The binder, a nanobody (VHH), covers a patch of helices and adjoining loops where charged and polar side chains lie among hydrophobic ones. The target is a DUF3307 domain-containing protein from Prochlorococcus, and the sequence shown may be just one domain of it.

Target: MYFLEKLVPLVLGHFVADFAIQTDTVAINKCPNNNSKININWSWWMTGHVSLHGLIVFFVTGNSYLAFAEAIIHFYIDYLKCMGKFNLLIDQTLHIICKMIWVLFIIST

Starting nanobody: QVQLQESGGGLVQAGGSLRLSCAASGNIPNLRPMGWYRQAPGKEREFVAAISSDGTTYYADSVKGRFTISRDNAKNTVYLQMNSLKPEDTAVYYCASFHYGYWGQGTQVTVSS

Structure prediction before any mutation:
């Protein structure tokens, strides 16, 4: 079965996007509340960040619905982290669980 | 495990100054961006200031020009210098690590008129 063939790229891509590509500027400005230095609303910063995650899911799975689902769910998880509900461990665990769900979905269909 | 400990809060008259500190302890060598939020009674938590690892600073409009955020990366400590304090600055101030999602327990700042 090709479960790991799909899961591994999703997990590796997730860490690249969350750690290697996400700058301090993105990490600060994607969290709610305006700041005086940048006039672009936090939701645009968050959307840009989660769109990268959605795009990675699309390239690995070929499924636009999963890509959209990833972007939406990643948005809410990151939002809850911004609001102090999750630390990094919980945040990353939830993101990895999402990747496992995406792979289970594509092997069942 | 990272622990964030705030200090420097207290009671001050309007127009006065306070300096808050947030010391990080534990096994994380670089906390990346850090910042401060505050929560007044009956209100939602609001952004105050942030500082990136390279020293770039961000401020809420309500505190711009009065508050200054700084950091000492060698000590894993972030500071908030609060000048020209107003009664509306009264709140519990929380230190936060944006990337890692760690929060301190808060320190009370009370500004009397």
């Amino acid at each position: 079965m090709y479960f790991l063939e799909k899961l591994v790229p999703l997990v590796l891509g997730h860490f690249v996007a969350d750690f290697a590509i996400q700058t301090d500027t993105v990490a600060i400005n994607k969290c709610p509340n305006n700041n005086s230095k940048i006039n672009i609303n936090w939701s645009w910063w968050m959307t840009g960040h989660v769109s990268l995650h959605g795009l990675i899911v699309f390239f690995v799975t070929g499924n636009s619905y999963l890509a959209f689902a990833e972007a939406i769910i990643h948005f809410y998880i990151d939002y809850l982290k911004c609001m102090g509900k999750f630390n990094l461990l919980i945040d990353q665990t939830l993101h990895i669980i999402c990747k496992m769900i995406w792979v289970l979905f594509i092997i069942s269909t | 495990q990272v622990q964030l400990q705030e200090s420097g809060g207290g009671l001050v008259q309007a127009g006065g100054s306070l300096r808050l500190s947030c010391a990080a302890s534990g096994n994380i060598p670089n906390l990346r961006p850090m910042g401060w939020y505050r929560q007044a009674p009956g209100k939602e938590r609001e952004f105050v200031a942030a500082i990136s690892s390279d020293g770039t600073t961000y401020y809420a409009d309500s505190v711009k020009g009065r508050f200054t955020i700084s950091r000492d990366n060698a000590k894993n400590t972030v500071y908030l210098q609060m000048n020209s304090l107003k009664p509306e600055d009264t709140a519990v101030y929380y230190c936060a690590s944006f990337h890692y999602g760690y929060w301190g327990q808060g320190t009370q700042v009370t500004v009397s008129s």

All structures here are models, and the effects on binding are computed estimates that no experiment has tested. Residues are numbered sequentially along each chain, without an antibody numbering scheme.

In the starting model, CDR1 and CDR2 gather around target residues D24 and I28, while CDR3 reaches across to K81, N87 and L88. Every mutation is in the binder. Each variant is built on and compared with the reference, the best design up to that point.

## Variant 1: Y100→Q

Y100, in CDR3, packs against target L88 and shares a backbone hydrogen bond with it. With glutamine here, predicted binding is weaker. The model finds no reliable binding position, so new contacts cannot be assigned. The ring's packing on L88 may help steady the loop in this particular design.

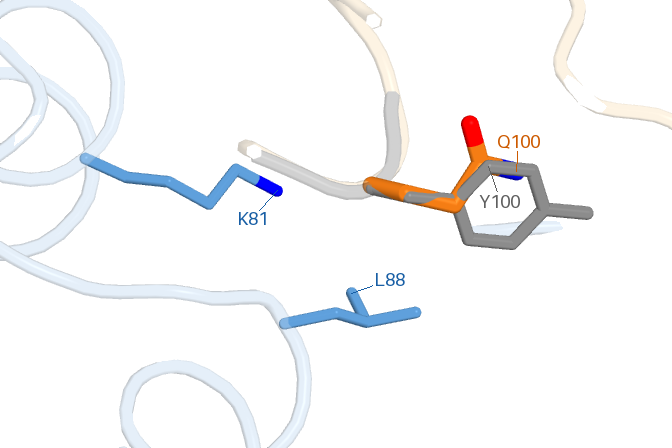
Y100→Q near target K81 and L88, with the old side chain in gray, the new one in orange and target residues in blue. These views use one predicted model apiece and draw its polar contacts as dashes; some don't hold up in repeat predictions, and the text doesn't count them.

## Variant 2: T57→S

T57, in CDR2, only grazes target K37. The serine variant scores level with the reference, which stays unchanged. Serine makes the same marginal contact, suggesting that the threonine methyl group contributes little.

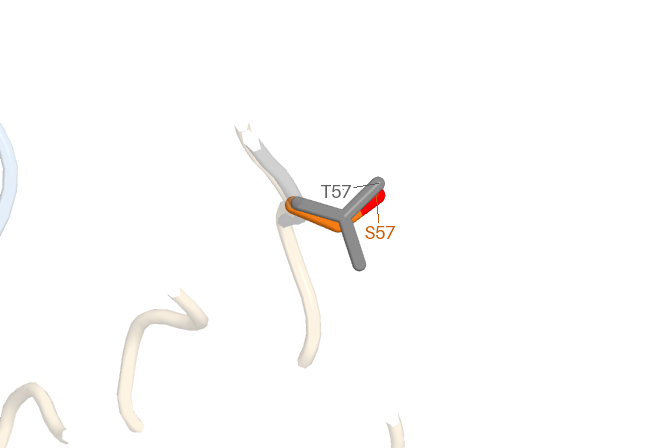
T57→S, with no target residue near enough to be drawn.

## Variant 3: S53→R

S53, in CDR2, hydrogen bonds to target D24 through both its backbone and its side chain. Arginine leaves predicted affinity essentially unchanged and is not carried forward. It keeps the backbone bond and forms a salt bridge with D24. One polar contact appears simply to replace another, perhaps because the cost of ordering a long side chain offsets the charge attraction.

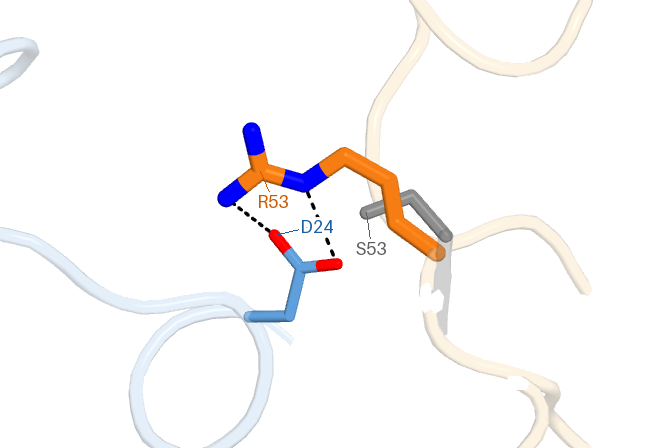
S53→R beside target D24.

## Variant 4: S52→R

The neighboring CDR2 residue, S52, packs against target D24. This variant scores below the reference, and its placement on the target is uncertain. Although arginine complements the charge of D24, a site filled by serine may lack room for it.

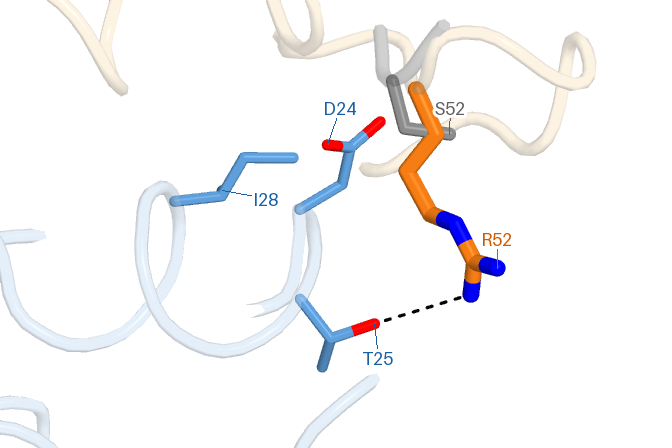
S52→R with target D24, T25 and I28.

## Variant 5: P33→R

P33, in CDR1, rests on target D24 and I28. Predicted binding is far weaker with arginine, and no dependable model of the complex emerges. A long, charged side chain probably cannot fit where the compact proline meets the target helix.

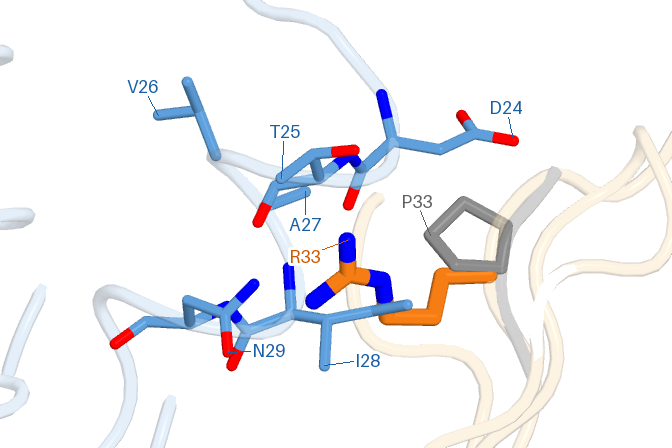
P33→R, superimposed on the reference complex, with target residues D24 through N29.

## Variant 6: F98→A

F98, in CDR3, packs against target I28. The alanine variant has lower predicted affinity. A98 only brushes target C31, K81 and C82. Binder Y58 loses its packing on target N35 and I38, and binder H99 shifts from target F19 to A27. The ring likely covers hydrophobic surface and helps set the angle at which the binder sits.

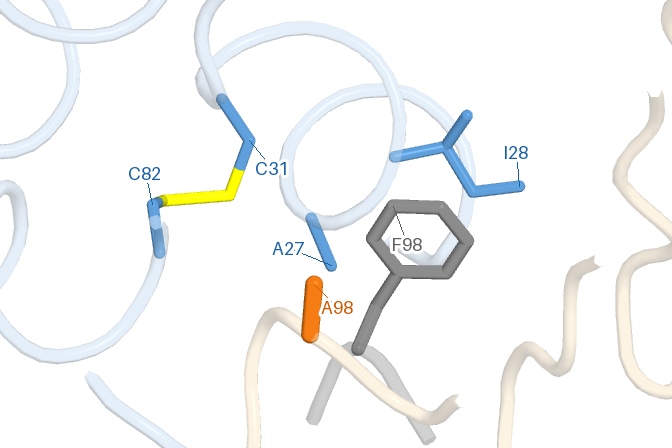
F98→A with target A27, I28, C31 and C82.

## Variant 7: G101→T

G101, in CDR3, lies at the edge of contact with target K81, F86 and N87. Threonine makes predicted binding weaker. It packs on K81, and its binder neighbors gain packing on target Q22, F19 and L88. However, the backbone hydrogen bonds from binder H99 to K81 and from binder Y100 to L88 disappear. A branched side chain probably displaces the loop, and the added packing does not appear to compensate.

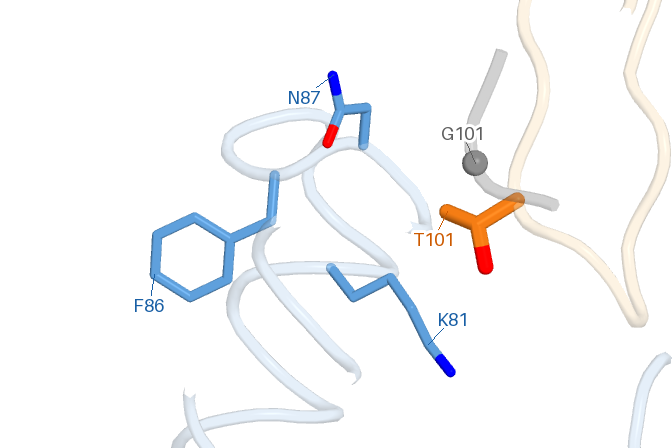
G101→T with target K81, F86 and N87.

## Variant 8: P33→A

Alanine replaces the CDR1 proline that lies against target D24 and I28. Predicted affinity is higher, and this variant becomes the reference. A33 keeps the same packing partners. Binder H99 leaves target F19, packs on Q22 and A27, and gains a hydrogen bond to D24. Together with the arginine result, this suggests a tight site where a smaller residue lets CDR3 settle closer to the helix.

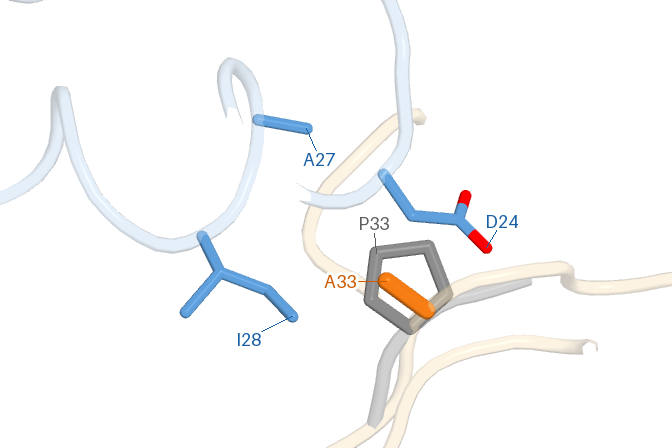
P33→A with target D24, A27 and I28.

## Variant 9: R32→G

In the reference, CDR1 residue R32 forms a salt bridge with target D24 and hydrogen bonds to the backbone of F19 and Q22. The glycine variant scores below it. G32 makes only faint contact with D24, and binder H99 loses its packing on Q22. Removing the charged, hydrogen-bonding side chain is the likely cause, though added loop flexibility may contribute.

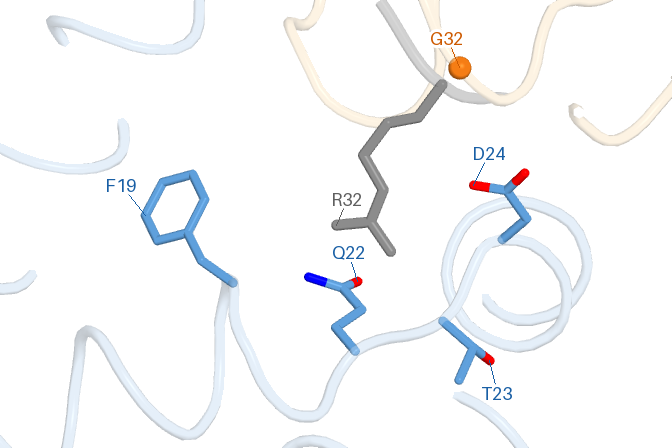
R32→G with target F19, Q22, T23 and D24.

## Variant 10: Y58→W

Y58, in CDR2, hydrogen bonds to target T25 and packs on I28, N35, K37 and I38. Predicted binding is stronger with tryptophan, so the reference now carries P33→A + Y58→W. W58 packs on just T25 and I28, and a hydrogen bond from binder K64 to target S36 is lost. These narrower contacts do not themselves explain the gain, although the broad indole ring may cover the helix more effectively.

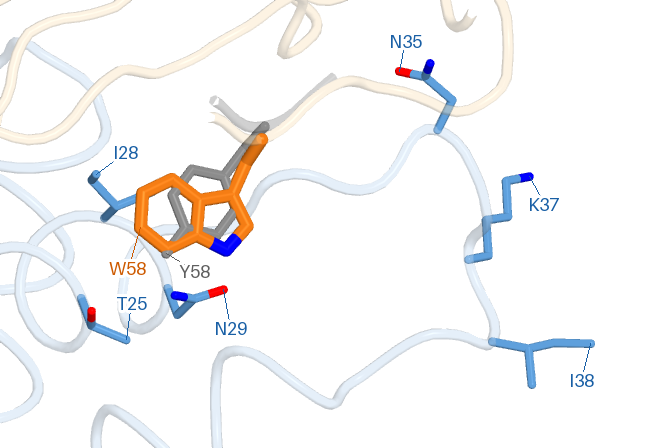
Y58→W with target T25, I28, N29, N35, K37 and I38.

## Variant 11: R32→G

This mutation recurs with W58 in place. R32 still pairs with target D24 and bonds to the backbone of F19 and Q22. Predicted affinity is again lower. Glycine scarcely reaches D24, binder H99 loses its packing on Q22, and binder Y100 loses its packing on F19. The repeated result suggests that the arginine contributes with either aromatic residue at position 58.

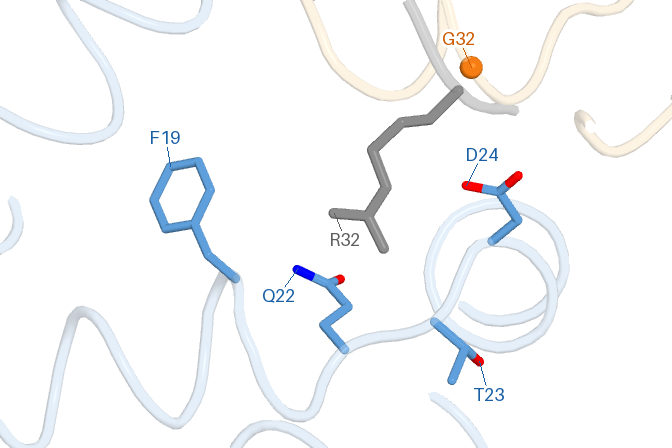
R32→G in the W58 design, with target F19, Q22, T23 and D24.

## Variant 12: F98→M

F98 now packs against target A27, I28 and C31. Methionine gives weaker predicted binding. It touches the same residues, so the contacts alone do not account for the difference. A flat, rigid ring may fit this surface better than a flexible chain, which would also agree with the alanine result.

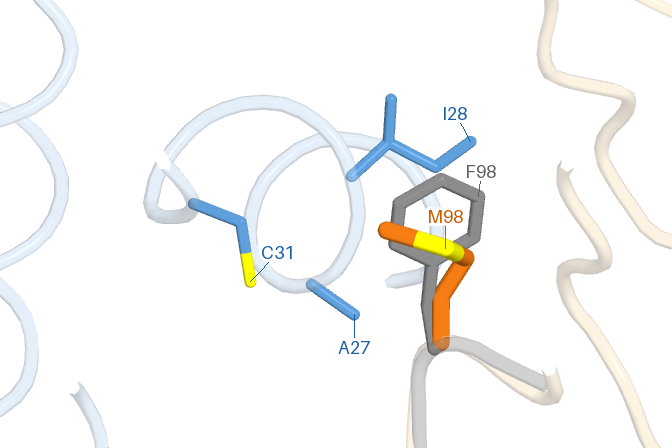
F98→M with target A27, I28 and C31.

## Variant 13: N30→D + F98→Y + Y100→Q

N30, in CDR1, has no lasting contact with the target. F98 lies on target A27, I28 and C31, while Y100 packs on F19 and L88 and bonds to the L88 backbone. The combination scores above the reference and replaces it, with all three mutations carried forward.

D30 makes no stable contact either. Y98 retains the ring's packing and adds a backbone hydrogen bond to target K81. Q100 keeps only the backbone bond with L88. Binder R32 loses its bonds to the target backbone at F19 and Q22, and binder H99 no longer packs on Q22. Firmer anchoring of CDR3 at K81 is a plausible reason for the gain, but no single mutation can be credited. Y100→Q scored below the starting design on its own, so its effect may depend on context or be outweighed here.

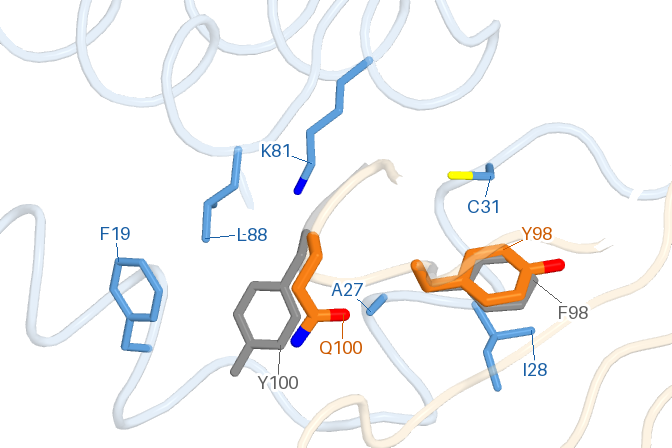
F98→Y and Y100→Q with target F19, A27, I28, C31, K81 and L88.

## Variant 14: S53→Y + W58→S + Y98→V

S53 hydrogen bonds to target D24, and W58 packs on T25 and I28. Y98 covers target A27, I28 and C31 and bonds to K81. Predicted affinity is far lower, and the binder has no well-defined position. Stripping both rings from around I28 while adding bulk beside D24 could explain this, but the effects cannot be separated.

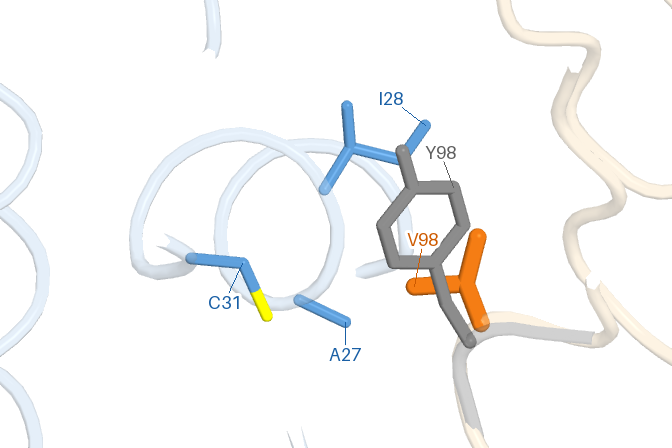
Y98→V with target A27, I28 and C31.

## Variant 15: R32→Y + S52→T + Y98→H

R32 and S52 both pack on target D24, with R32 also forming the salt bridge. Y98 spans the patch from target I28 to K81. The variant scores far below the reference and yields no trustworthy contacts. Loss of the positive charge, crowding by threonine and a smaller, more polar ring at position 98 are all possible causes.

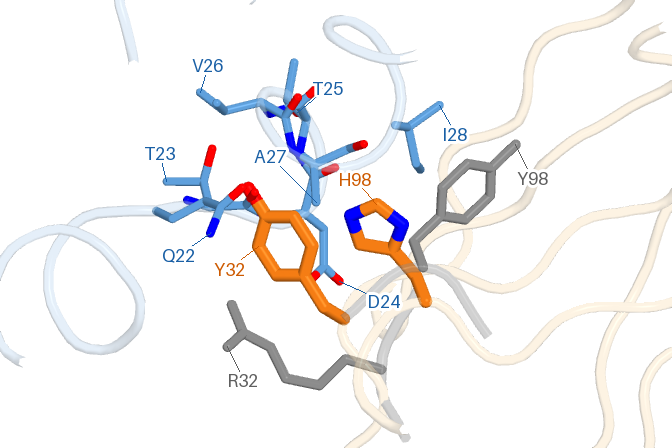
R32→Y and Y98→H, superimposed on the reference complex, with target residues Q22 through I28.

## Variant 16: R32→N + S53→L + Y98→E

R32 and S53 supply polar contacts to target D24, and Y98 lies on A27, I28 and C31. Predicted binding is much weaker, with the docking geometry left uncertain. The mutations remove a charge and a hydroxyl that pair with D24 and bring a carboxylate to a largely nonpolar patch. Any or all of these may be responsible.

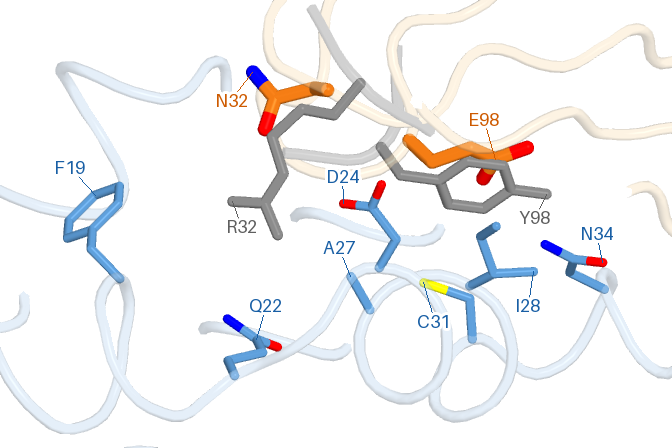
R32→N and Y98→E with target F19, Q22, D24, A27, I28, C31 and N34.

## Variant 17: R32→I

In the current reference, R32 packs on target D24 and forms a salt bridge with it. Isoleucine lowers predicted affinity sharply. It hardly contacts D24 and cannot pair with its charge. Because the reference already lacks the arginine's bonds to the target backbone, this result points to the contact with D24 as the important one, consistent with both glycine variants.

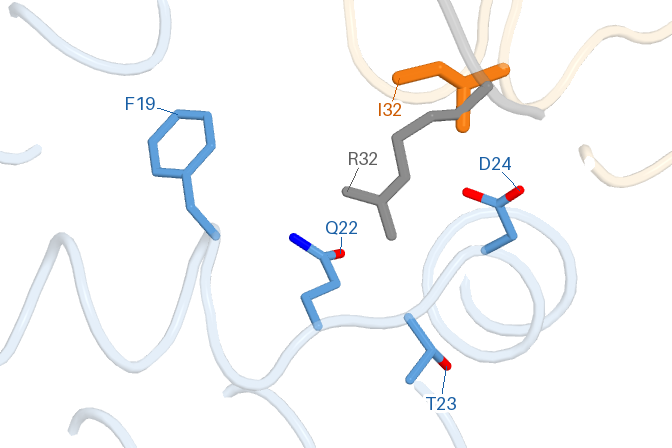
R32→I with target F19, Q22, T23 and D24.

## Variant 18: I51→V + Y98→F + G101→Y

I51, in CDR2, skims target I28. Y98 packs on target A27, I28 and C31 and bonds to K81, while G101 lightly contacts K81, F86 and N87. The combination scores far below the reference, and the model cannot place it with confidence. Phenylalanine at position 98 was compatible with earlier references, whereas threonine at 101 disturbed the CDR3 backbone bonds. The bulky Y101 is therefore the leading suspect, though this variant does not isolate it.

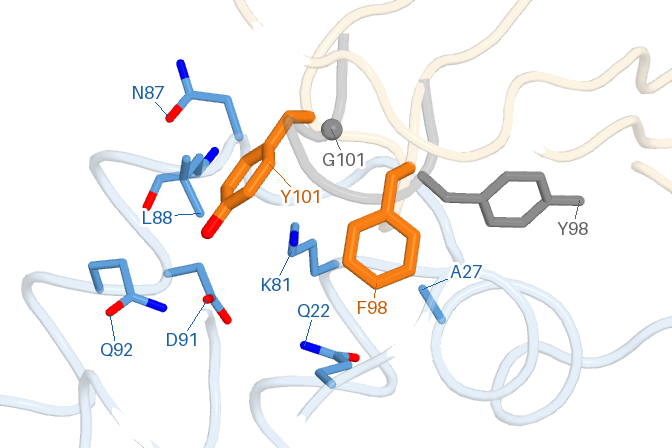
Y98→F and G101→Y, superimposed on the reference complex, with target Q22, A27, K81, N87, L88, D91 and Q92.

## Overall result

The best design is variant 13, which differs from the start by N30→D + P33→A + Y58→W + F98→Y + Y100→Q. Its predicted binding is far stronger than that of the starting nanobody, and its interface is modeled with confidence.

Final nanobody: QVQLQESGGGLVQAGGSLRLSCAASGNIPDLRAMGWYRQAPGKEREFVAAISSDGTTWYADSVKGRFTISRDNAKNTVYLQMNSLKPEDTAVYYCASYHQGYWGQGTQVTVSS

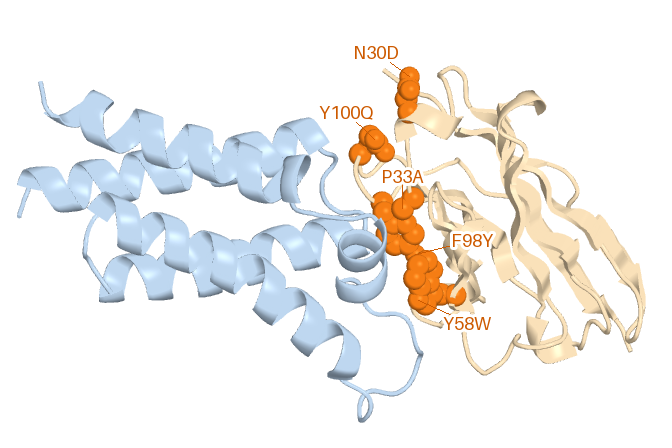
The whole final complex, with the target in pale blue, the binder in pale orange and the side chains that differ from the start as orange spheres.

## What the predictions favor

The modeled interface centers on target D24 and I28. At D24, the predictions favor a salt bridge from binder R32, supported by hydrogen bonds from binder S53 and H99. Position 53 also accepts arginine, without a gain. Small side chains suit the close-fitting binder positions, with alanine at 33 and serine at 52.

Around I28, the predictions favor aromatic rings: tryptophan at binder position 58, against target T25 and I28, and tyrosine or phenylalanine at 98, against A27, I28 and C31. CDR3 is also held by backbone hydrogen bonds from binder positions 98 and 99 to target K81 and from 100 to L88, an arrangement that seems to need glycine at 101. Framework residues E46, F47 and W103 add contacts with target N35, N33 and G84, respectively, but their importance is untested.

The changes to avoid, according to the models, are removing the arginine at 32, putting long side chains at 33 or 52, giving up the ring at 98, and adding bulk at 101.